The starting design was a 65-residue minibinder that laid two helices against ribonuclease P protein component 2 from a Candidatus Bathyarchaeota archaeon.

Target: MPERLRRRYLAIKLETEETFEKRKIINAIWDSIYQLFGEYGASKTGLSMIEHKEEKLLILRCHHKAVDMVRAAIAFITKIEDKPIAMHVIAVSGTIKALRRKITLTKGT

Starting binder: QKYKNKKRILKKARKMMKEKYEIIKKSWKKKGKKDKKRYKQRLKWFKDDLEYLKKIILKIYKEEQ

Co-folded model of the target and the binder:
Amino acid sequence: MPERLRRRYLAIKLETEETFEKRKIINAIWDSIYQLFGEYGASKTGLSMIEHKEEKLLILRCHHKAVDMVRAAIAFITKIEDKPIAMHVIAVSGTIKALRRKITLTKGT
Amino acid sequence: QKYKNKKRILKKARKMMKEKYEIIKKSWKKKGKKDKKRYKQRLKWFKDDLEYLKKIILKIYKEEQ
């Protein structure tokens, strides 16, 4: 039996007038995780960015046990480089294929 | 230390909630009049994210006791 360290994928919609480099976005997310949960908590997330799409859409991956932490950290972000931004988690799934289907079904939103 | 962290995190969370709400309102001030469905969707996502934030803060303090 696997150790139950499964992955989860999150689709995140960005509400902003700006375009940011993906590195700056992922750094802001990491900074928020560190602020809320510290270095030890952050080390348990397994967070990585899978995609950064043209319509202000991110796809993140993390350990299934860390989804709550990542969602809280994302909700906590209001600025990147002193420019306002809101981030919305619009879908969560256990596979990227299922996540993409959920994103397609909410297209135009 | 734990009480200070809980109070501080909750105070910050309330500030972030207000700031994020203002960002969404400003972004949709004009657009929302023509597309009420998309604006309501943004408000629902906002509400869901904030409910999640509250849940996690409460969980953290519960586990640290």
């Amino acid at each position: 039996m696997p150790e139950r360290l499964r992955r989860r994928y999150l689709a995140i919609k960005l509400e902003t007038e700006e375009t940011f480099e993906k590195r700056k976005i992922i750094n802001a997310i990491w900074d928020s995780i560190y602020q809320l949960f510290g270095e030890y908590g952050a080390s348990k997330t397994g967070l990585s960015m899978i995609e950064h799409k043209e319509e202000k859409l991110l796809i993140l991956r993390c350990h299934h046990k860390a989804v709550d932490m990542v969602r809280a950290a994302i909700a906590f972000i209001t600025k990147i480089e002193d420019k306002p931004i809101a981030m919305h988690v619009i879908a969560v799934s256990g596979t990227i294929k299922a996540l993409r289907r959920k994103i397609t079904l909410t297209k135009g939103t | 230390q734990k009480y200070k962290n809980k109070k501080r995190i909750l105070k910050k969370a309330r500030k972030m909630m207000k700031e994020k709400y203002e960002i969404i309102k400003k972004s949709w001030k004009k657009k929302g009049k023509k597309d009420k469905k998309r604006y309501k969707q943004r408000l629902k996502w906002f509400k869901d994210d904030l409910e999640y934030l509250k849940k996690i803060i409460l969980k953290i303090y519960k586990e640290e006791q």

The binder's first helix ran past the target's Phe76 and Thr78 toward a strand carrying Glu15. Its second helix reached from the target's tail at Thr109, across His88, to a helical surface around Asp68, Ala72 and Phe37. All structures and outcomes here were computed rather than measured, so every effect on binding is a prediction. Each trial edited the incumbent, the best binder so far.

The first trial was Trp45Tyr + Asp49Gln. Trp45 had rested against the target's Lys13, His88, Ile90 and Thr109, while Asp49 formed a salt bridge with its Arg71. The pair ranked far worse, and the binder could not be placed reliably. A smaller ring may have covered the strands less well, and glutamine gave up the charge, but the two effects could not be separated.

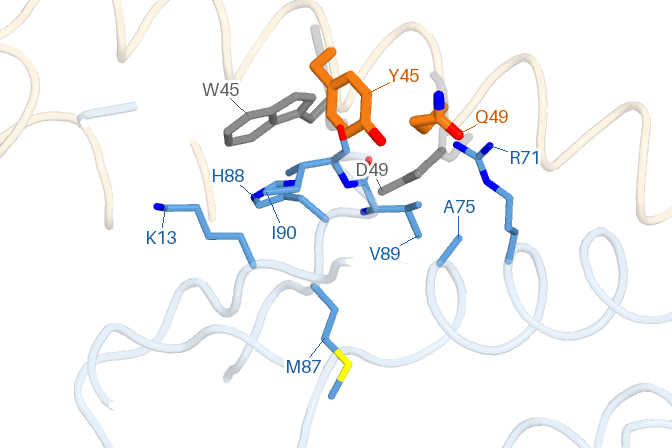
Trp45Tyr + Asp49Gln laid onto the earlier pose near the target's Lys13, Arg71, His88 and Ile90, with old side chains gray, new ones orange and target residues blue. Each close-up shows one of several predicted models, with close polar atoms joined by dashes; the description keeps to bonds found in a majority of the models.

Lys12Val + Lys20Trp changed two lysines on the first helix. Lys12 had leaned on the target's Phe76, and Lys20 had hydrogen-bonded to the backbone of target Ile74 and Ala75 while touching Ala75 and Ala86. The calculation strongly disfavored the variant, leaving its position uncertain. Tryptophan was plausibly a poor substitute for a slender chain reaching backbone oxygens, though the valine may also have contributed.

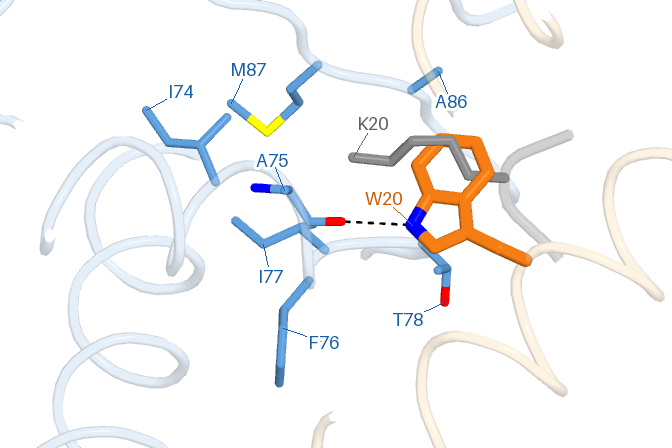
Lys20Trp beside the target's Ile74, Ala75 and Ala86.

Lys20Ala + Tyr52Asn shortened that same lysine along with Tyr52, which had hydrogen-bonded to the target's Asp68 and lain against both Asp68 and Arg71. This ranked far worse. Ala20 only grazed target Thr78, while Asn52 bonded to the backbone of Asp68 but no longer reached Arg71. Binder Leu53 also lost target Phe76. Both replacements seemed too short for the old contacts.

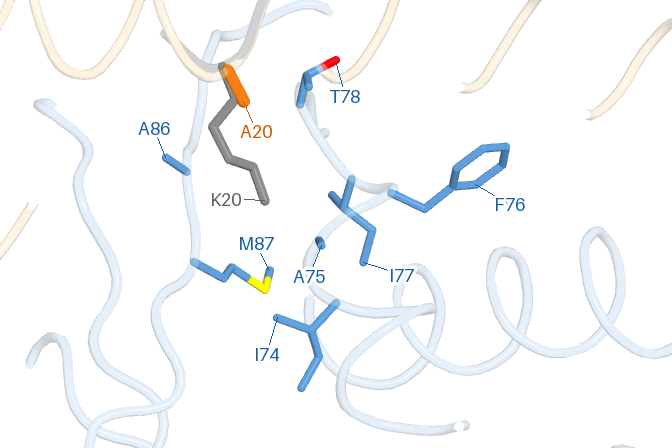
Lys20Ala near the target's Ile74, Ala75 and Thr78.

Next came Ile23Asn + Trp28Asn. Ile23 had nestled against the target's Thr78, Pro84 and Ile85, and Trp28 had both touched and hydrogen-bonded to its Glu15. The result ranked far worse, with no dependable binding arrangement. Small polar side chains probably covered these surfaces poorly, though either edit could have been responsible.

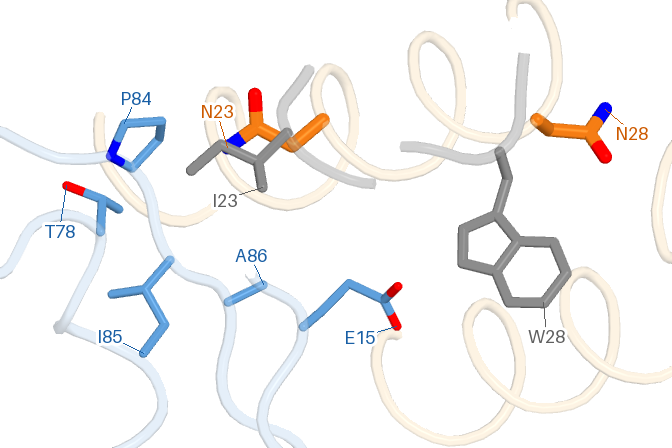
Ile23Asn + Trp28Asn laid onto the earlier pose, with the target's Glu15, Thr78, Pro84 and Ile85.

Ile24Arg replaced a side chain that sat against the target's His88. It was heavily disfavored, and the prediction settled on no clear complex. A long, charged residue apparently did not suit a spot that compact, nonpolar isoleucine had filled.

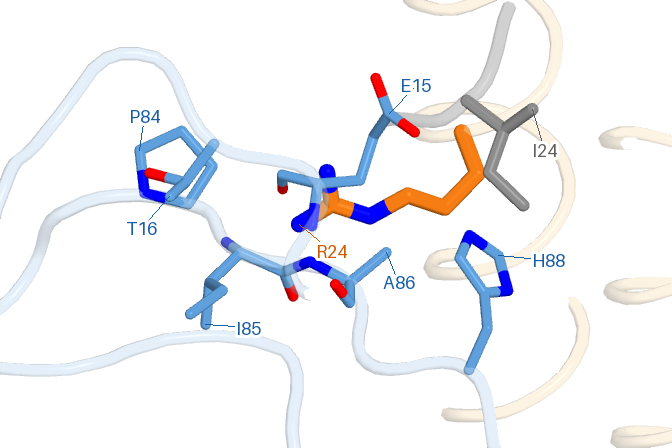
Ile24Arg laid onto the earlier pose near the target's Glu15 and His88.

Leu53Lys altered the second helix where leucine met the target's Ala72, Ala75 and Phe76. The design ranked far worse and lost any well-defined placement. Those side chains offer nothing to balance a charge, so burying lysine among them would probably be costly.

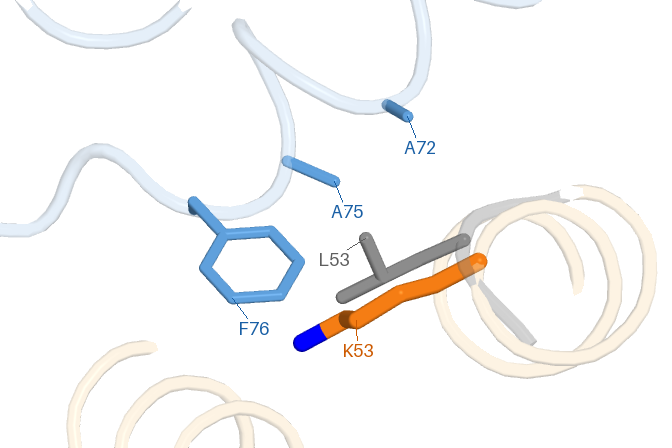
Leu53Lys facing the target's Ala72, Ala75 and Phe76.

Ser27Gly + Arg42Gln involved two partners of the target's Glu15. Ser27 had hydrogen-bonded to it. Arg42 had formed a salt bridge with it and bonded to the backbone of target Thr109, despite lying against the similarly charged Lys13. The calculation strongly disfavored the pair and could not position the binder with confidence. Weaker pairing with Glu15 was one possible cause, and glycine's tendency to loosen a helix was another.

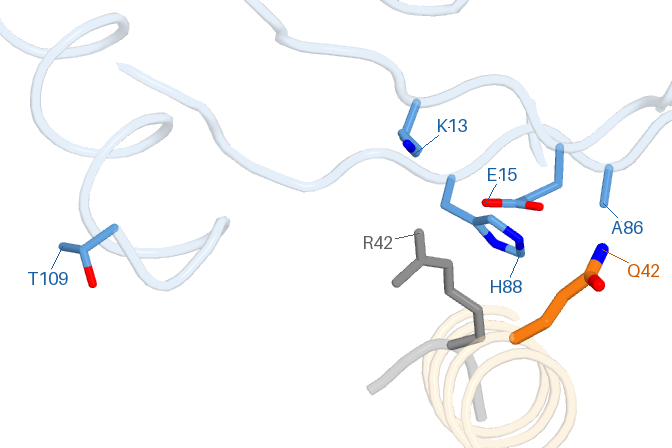
Arg42Gln among the target's Lys13, Glu15 and Thr109.

Lys20Met changed only the lysine that bonded to the backbone of the target's Ile74 and Ala75. It ranked far worse, with no trustworthy pose. Methionine is similarly long and flexible but cannot donate those hydrogen bonds. Together with the tryptophan and alanine variants, this suggested that the position needed lysine's charged tip as well as its reach.

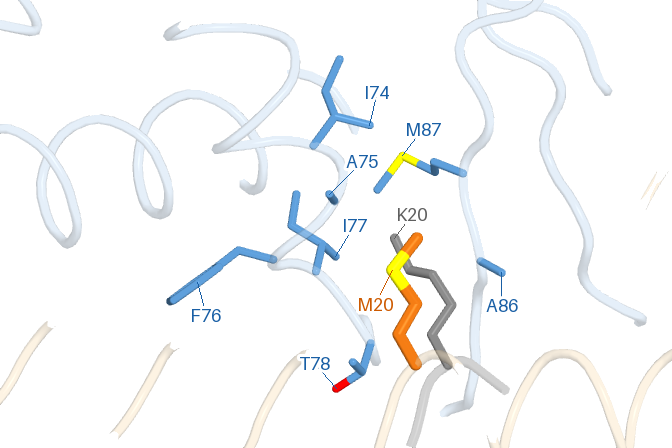
Lys20Met beside the target's Ile74, Ala75 and Ala86.

In Asn5Lys + Arg38Glu, the asparagine had no consistent partner, whereas Arg38 had bonded to the backbone of the target's Gly108 and touched Thr109. The variant ranked worse. Lys5 just brushed target Gln35, and Glu38 let go of the tail, probably because a carboxylate cannot donate a hydrogen bond to a backbone oxygen. Binder Trp28 and Lys31 also lost target Glu15, and new contacts elsewhere evidently did not compensate.

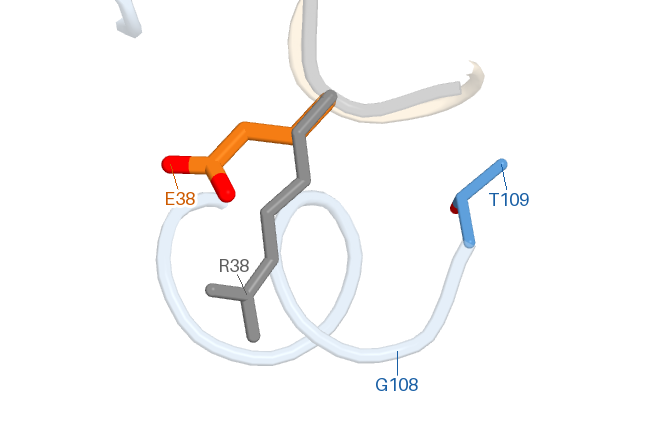
Arg38Glu near the target's Gly108 and Thr109.

Ile9Asn changed a residue in only light contact with the target's Leu36 and Phe76. The calculation disfavored it. Asn9 still skimmed both, along with Gln35, so the local contacts explained little. Farther along, binder Lys20 traded its bond to the backbone of target Ala75 for one to Met87, which may have mattered.

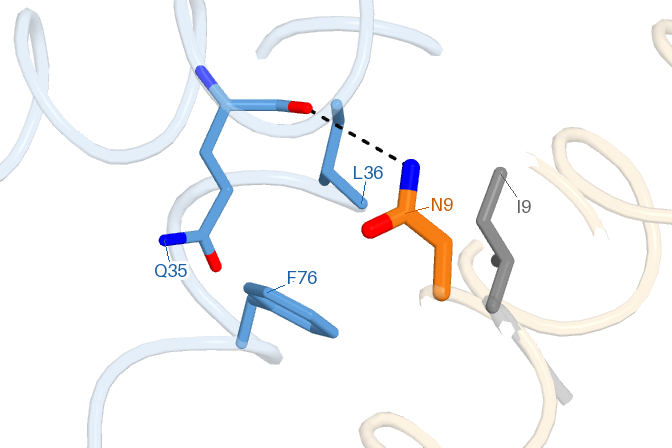
Ile9Asn near the target's Gln35, Leu36 and Phe76.

Glu19His replaced a glutamate that touched the target's Thr78 and hydrogen-bonded to it. This ranked far worse. Histidine kept the contact without the bond, and binder Lys20 shifted from the backbone of target Ile74 and Ala75 to Met87. Glutamate's bond may have helped hold this stretch of helix in register.

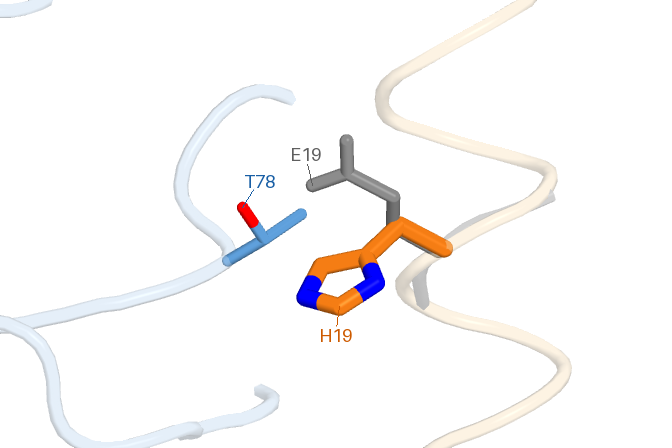
Glu19His next to the target's Thr78.

Lys31Met + Lys59Glu edited residues that formed salt bridges at opposite ends of the interface, with the target's Glu15 and Asp68 respectively. The combination was strongly disfavored. Neither replacement held on to the target, and binder Trp28 lost Glu15 too, although binder Lys30 found target Glu17. Removing one positive charge and reversing another probably made a poorer match for these acidic sites.

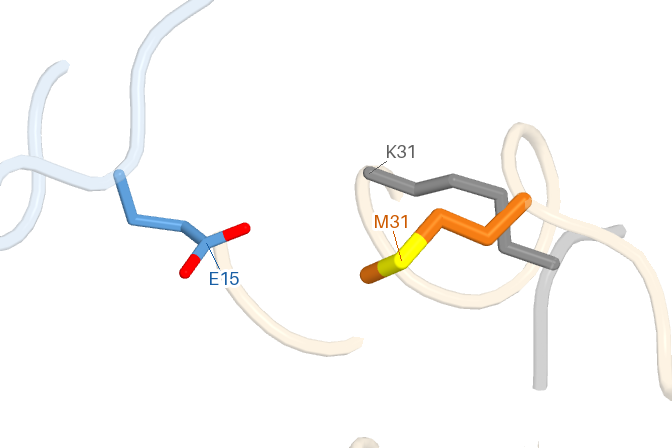
Lys31Met near the target's Glu15.

Met16Asn changed a side chain that lay across the target's Phe76 and Thr78. It ranked better and became the incumbent. Asn16 kept touching Thr78 and added a hydrogen bond to the backbone of Phe76, while binder Lys20 exchanged its backbone bond to target Ile74 for one to Met87, retaining the bond to Ala75. A short amide apparently suited the exposed backbone at the end of this target helix better than methionine did.

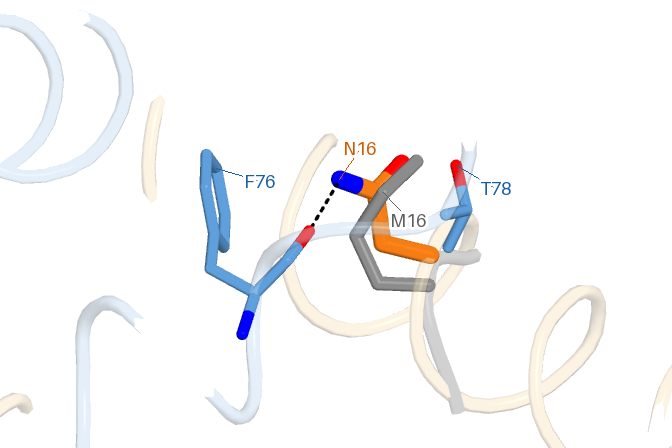
Met16Asn beside the target's Phe76 and Thr78.

With Asn16 in place, Ala13Met + Glu19Asp was tried. The binder's Ala13 had sat against target Phe76, and Glu19 still bonded to target Thr78. The pair ranked worse. Met13 made only slight contact with the ring, Asp19 touched Thr78 without a hydrogen bond, and binder Lys20 lost its bond to target Ala75. Like histidine, aspartate seemed unable to reproduce glutamate's geometry, though the bulkier methionine may have shared the blame.

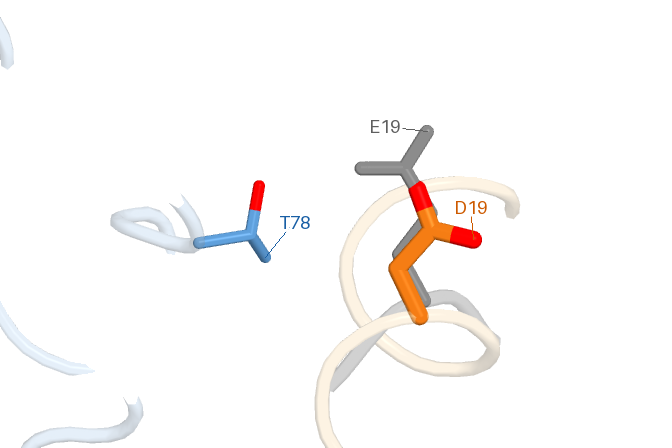
Glu19Asp next to the target's Thr78.

Asp49Glu + Ile60Tyr enlarged two residues on the second helix. In this incumbent, Asp49 touched the target's Ala75 and no longer bridged to Arg71, while Ile60 only grazed target Leu36. The calculation favored the pair, and both edits were carried forward with Asn16. Glu49 kept Ala75 and hydrogen-bonded to target His88, while Tyr60 lay against target Phe37 and bonded to its backbone. Extra reach plausibly helped at both sites, but neither edit was tested alone.

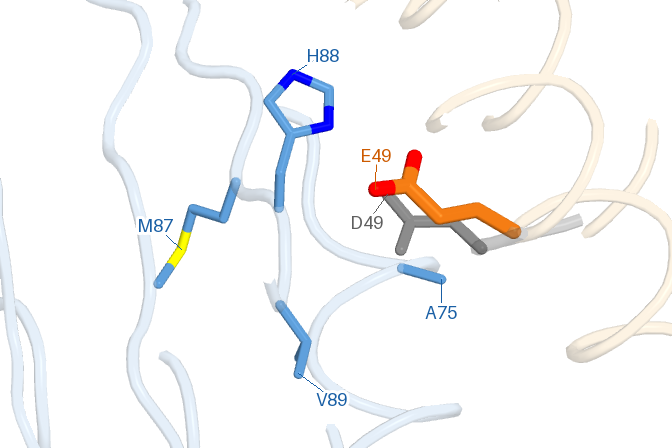
Asp49Glu near the target's Ala75, Met87 and His88.

Met17Trp + Ile56Met followed on the new incumbent. Met17 had brushed the target's Ala75, and Ile56 had fitted against its Phe37, Asp68 and Ala72. The variant ranked far worse. Trp17 found no lasting partner, while Met56 kept the old contacts and added target Met69. Binder Tyr52 and Lys59 lost their bonds to target Asp68, though binder Lys55 gained one, and Lys20 lost its bond to target Ala75. The larger or longer side chains may have unseated their neighbors.

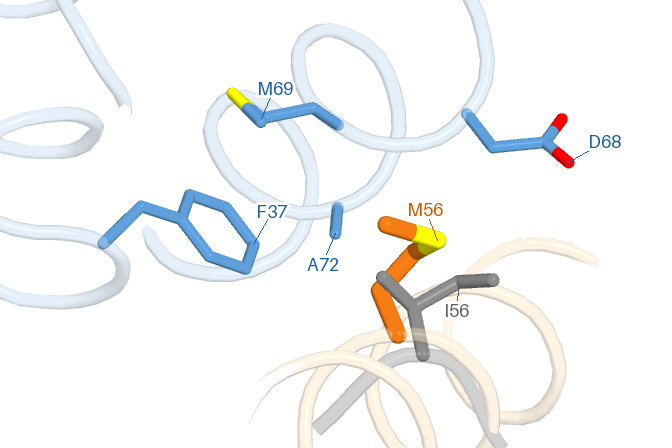
Ile56Met among the target's Phe37, Asp68, Met69 and Ala72.

Ile9Asn + Met17Trp combined edits at two marginal contacts: Ile9 now skimmed the target's Gln35 and Leu36, and Met17 its Ala75. This was heavily disfavored, and no reliable complex emerged. Such light contacts did not explain so large a loss, although the edits might have disturbed the binder's own helices.

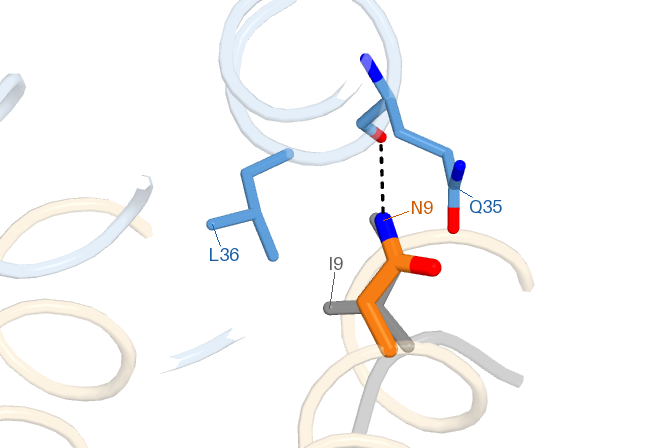
Ile9Asn near the target's Gln35 and Leu36.

Ile9Asn + Arg42Leu paired that same peripheral edit with a change to the arginine linking the target's Glu15 and the backbone of Thr109. It ranked far worse. Asn9 gained a bond to the backbone of target Gln35, but Leu42 merely grazed target His88, and binder Trp28 and Lys20 lost their bonds to target Glu15 and Ala75. Arginine's links were probably worth more than any relief from repulsion by target Lys13, though Ile9Asn had already been disfavored alone.

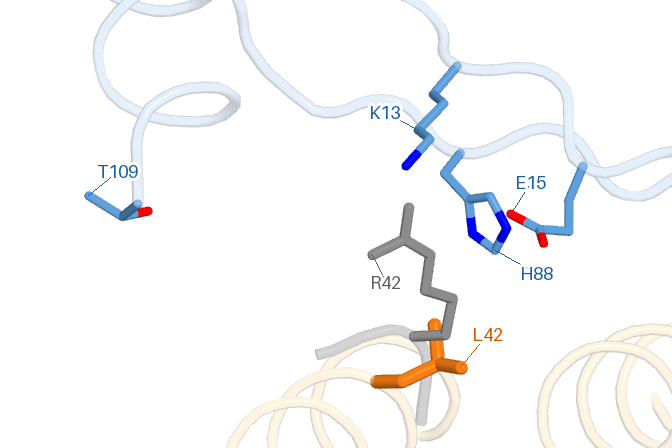
Arg42Leu with the target's Lys13, Glu15, His88 and Thr109.

Arg42Leu + Phe46Ile changed the same arginine alongside a phenylalanine that had no regular contact with the target. The calculation strongly disfavored this variant as well. Neither new residue engaged the target, binder Ile24 slid from target His88 to Glu15, and binder Trp28 lost its bond to Glu15. All the variants lacking Arg42 had fared badly, suggesting that it anchored this end, although each carried another edit.

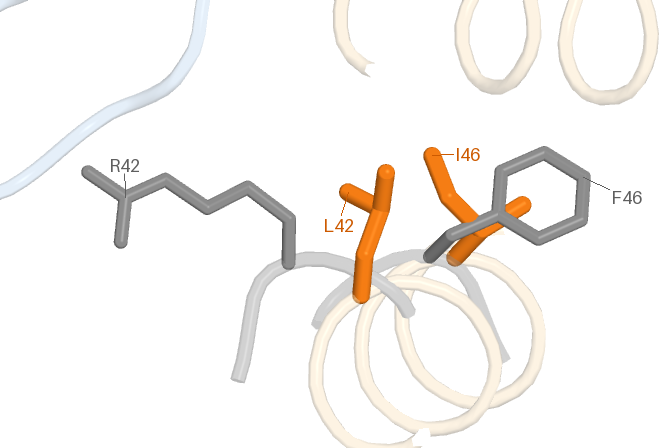
Arg42Leu + Phe46Ile, with the old binder laid onto the new pose and no target residue close enough to draw.

The best design overall carried Met16Asn + Asp49Glu + Ile60Tyr. It ranked far better than the start, and its interface was predicted with confidence.

Final binder: QKYKNKKRILKKARKNMKEKYEIIKKSWKKKGKKDKKRYKQRLKWFKDELEYLKKIILKYYKEEQ

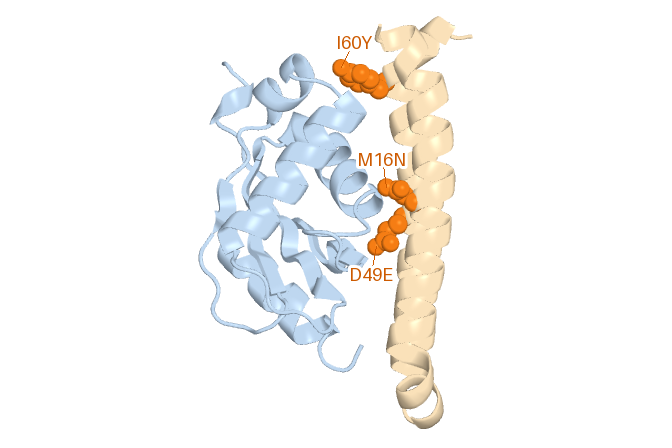
The final complex, with the target pale blue, the binder pale orange and the side chains that differ from the start shown as orange spheres.

For this target, the predictions favor a binder that combines nonpolar contact with well-placed hydrogen bonds, many of them to backbone. On the first helix, single edits supported asparagine at 16 for the backbone of target Phe76, glutamate at 19 for Thr78, lysine at 20 for the backbone around Ala75 and Met87, and isoleucine at 24 against His88. On the second, they supported leucine at 53 against the target's Ala72 and Phe76.

Paired edits gave less certain support to positive charges facing acids, with Arg42 at target Glu15 and Lys59 at target Asp68, and to Arg38 at the target's tail. The same held for keeping the binder's Ile23, Trp28, Trp45, Tyr52 and Ile56, and for the longer Glu49 and Tyr60, which reached the target's His88 and Phe37. The predictions argue against putting a positive charge at binder position 24 or 53, or removing the charged ends of residues 19, 20 and 42. They also counsel care at lightly engaged positions, since asparagine at 9 and tryptophan at 17 appeared only in designs that ranked worse.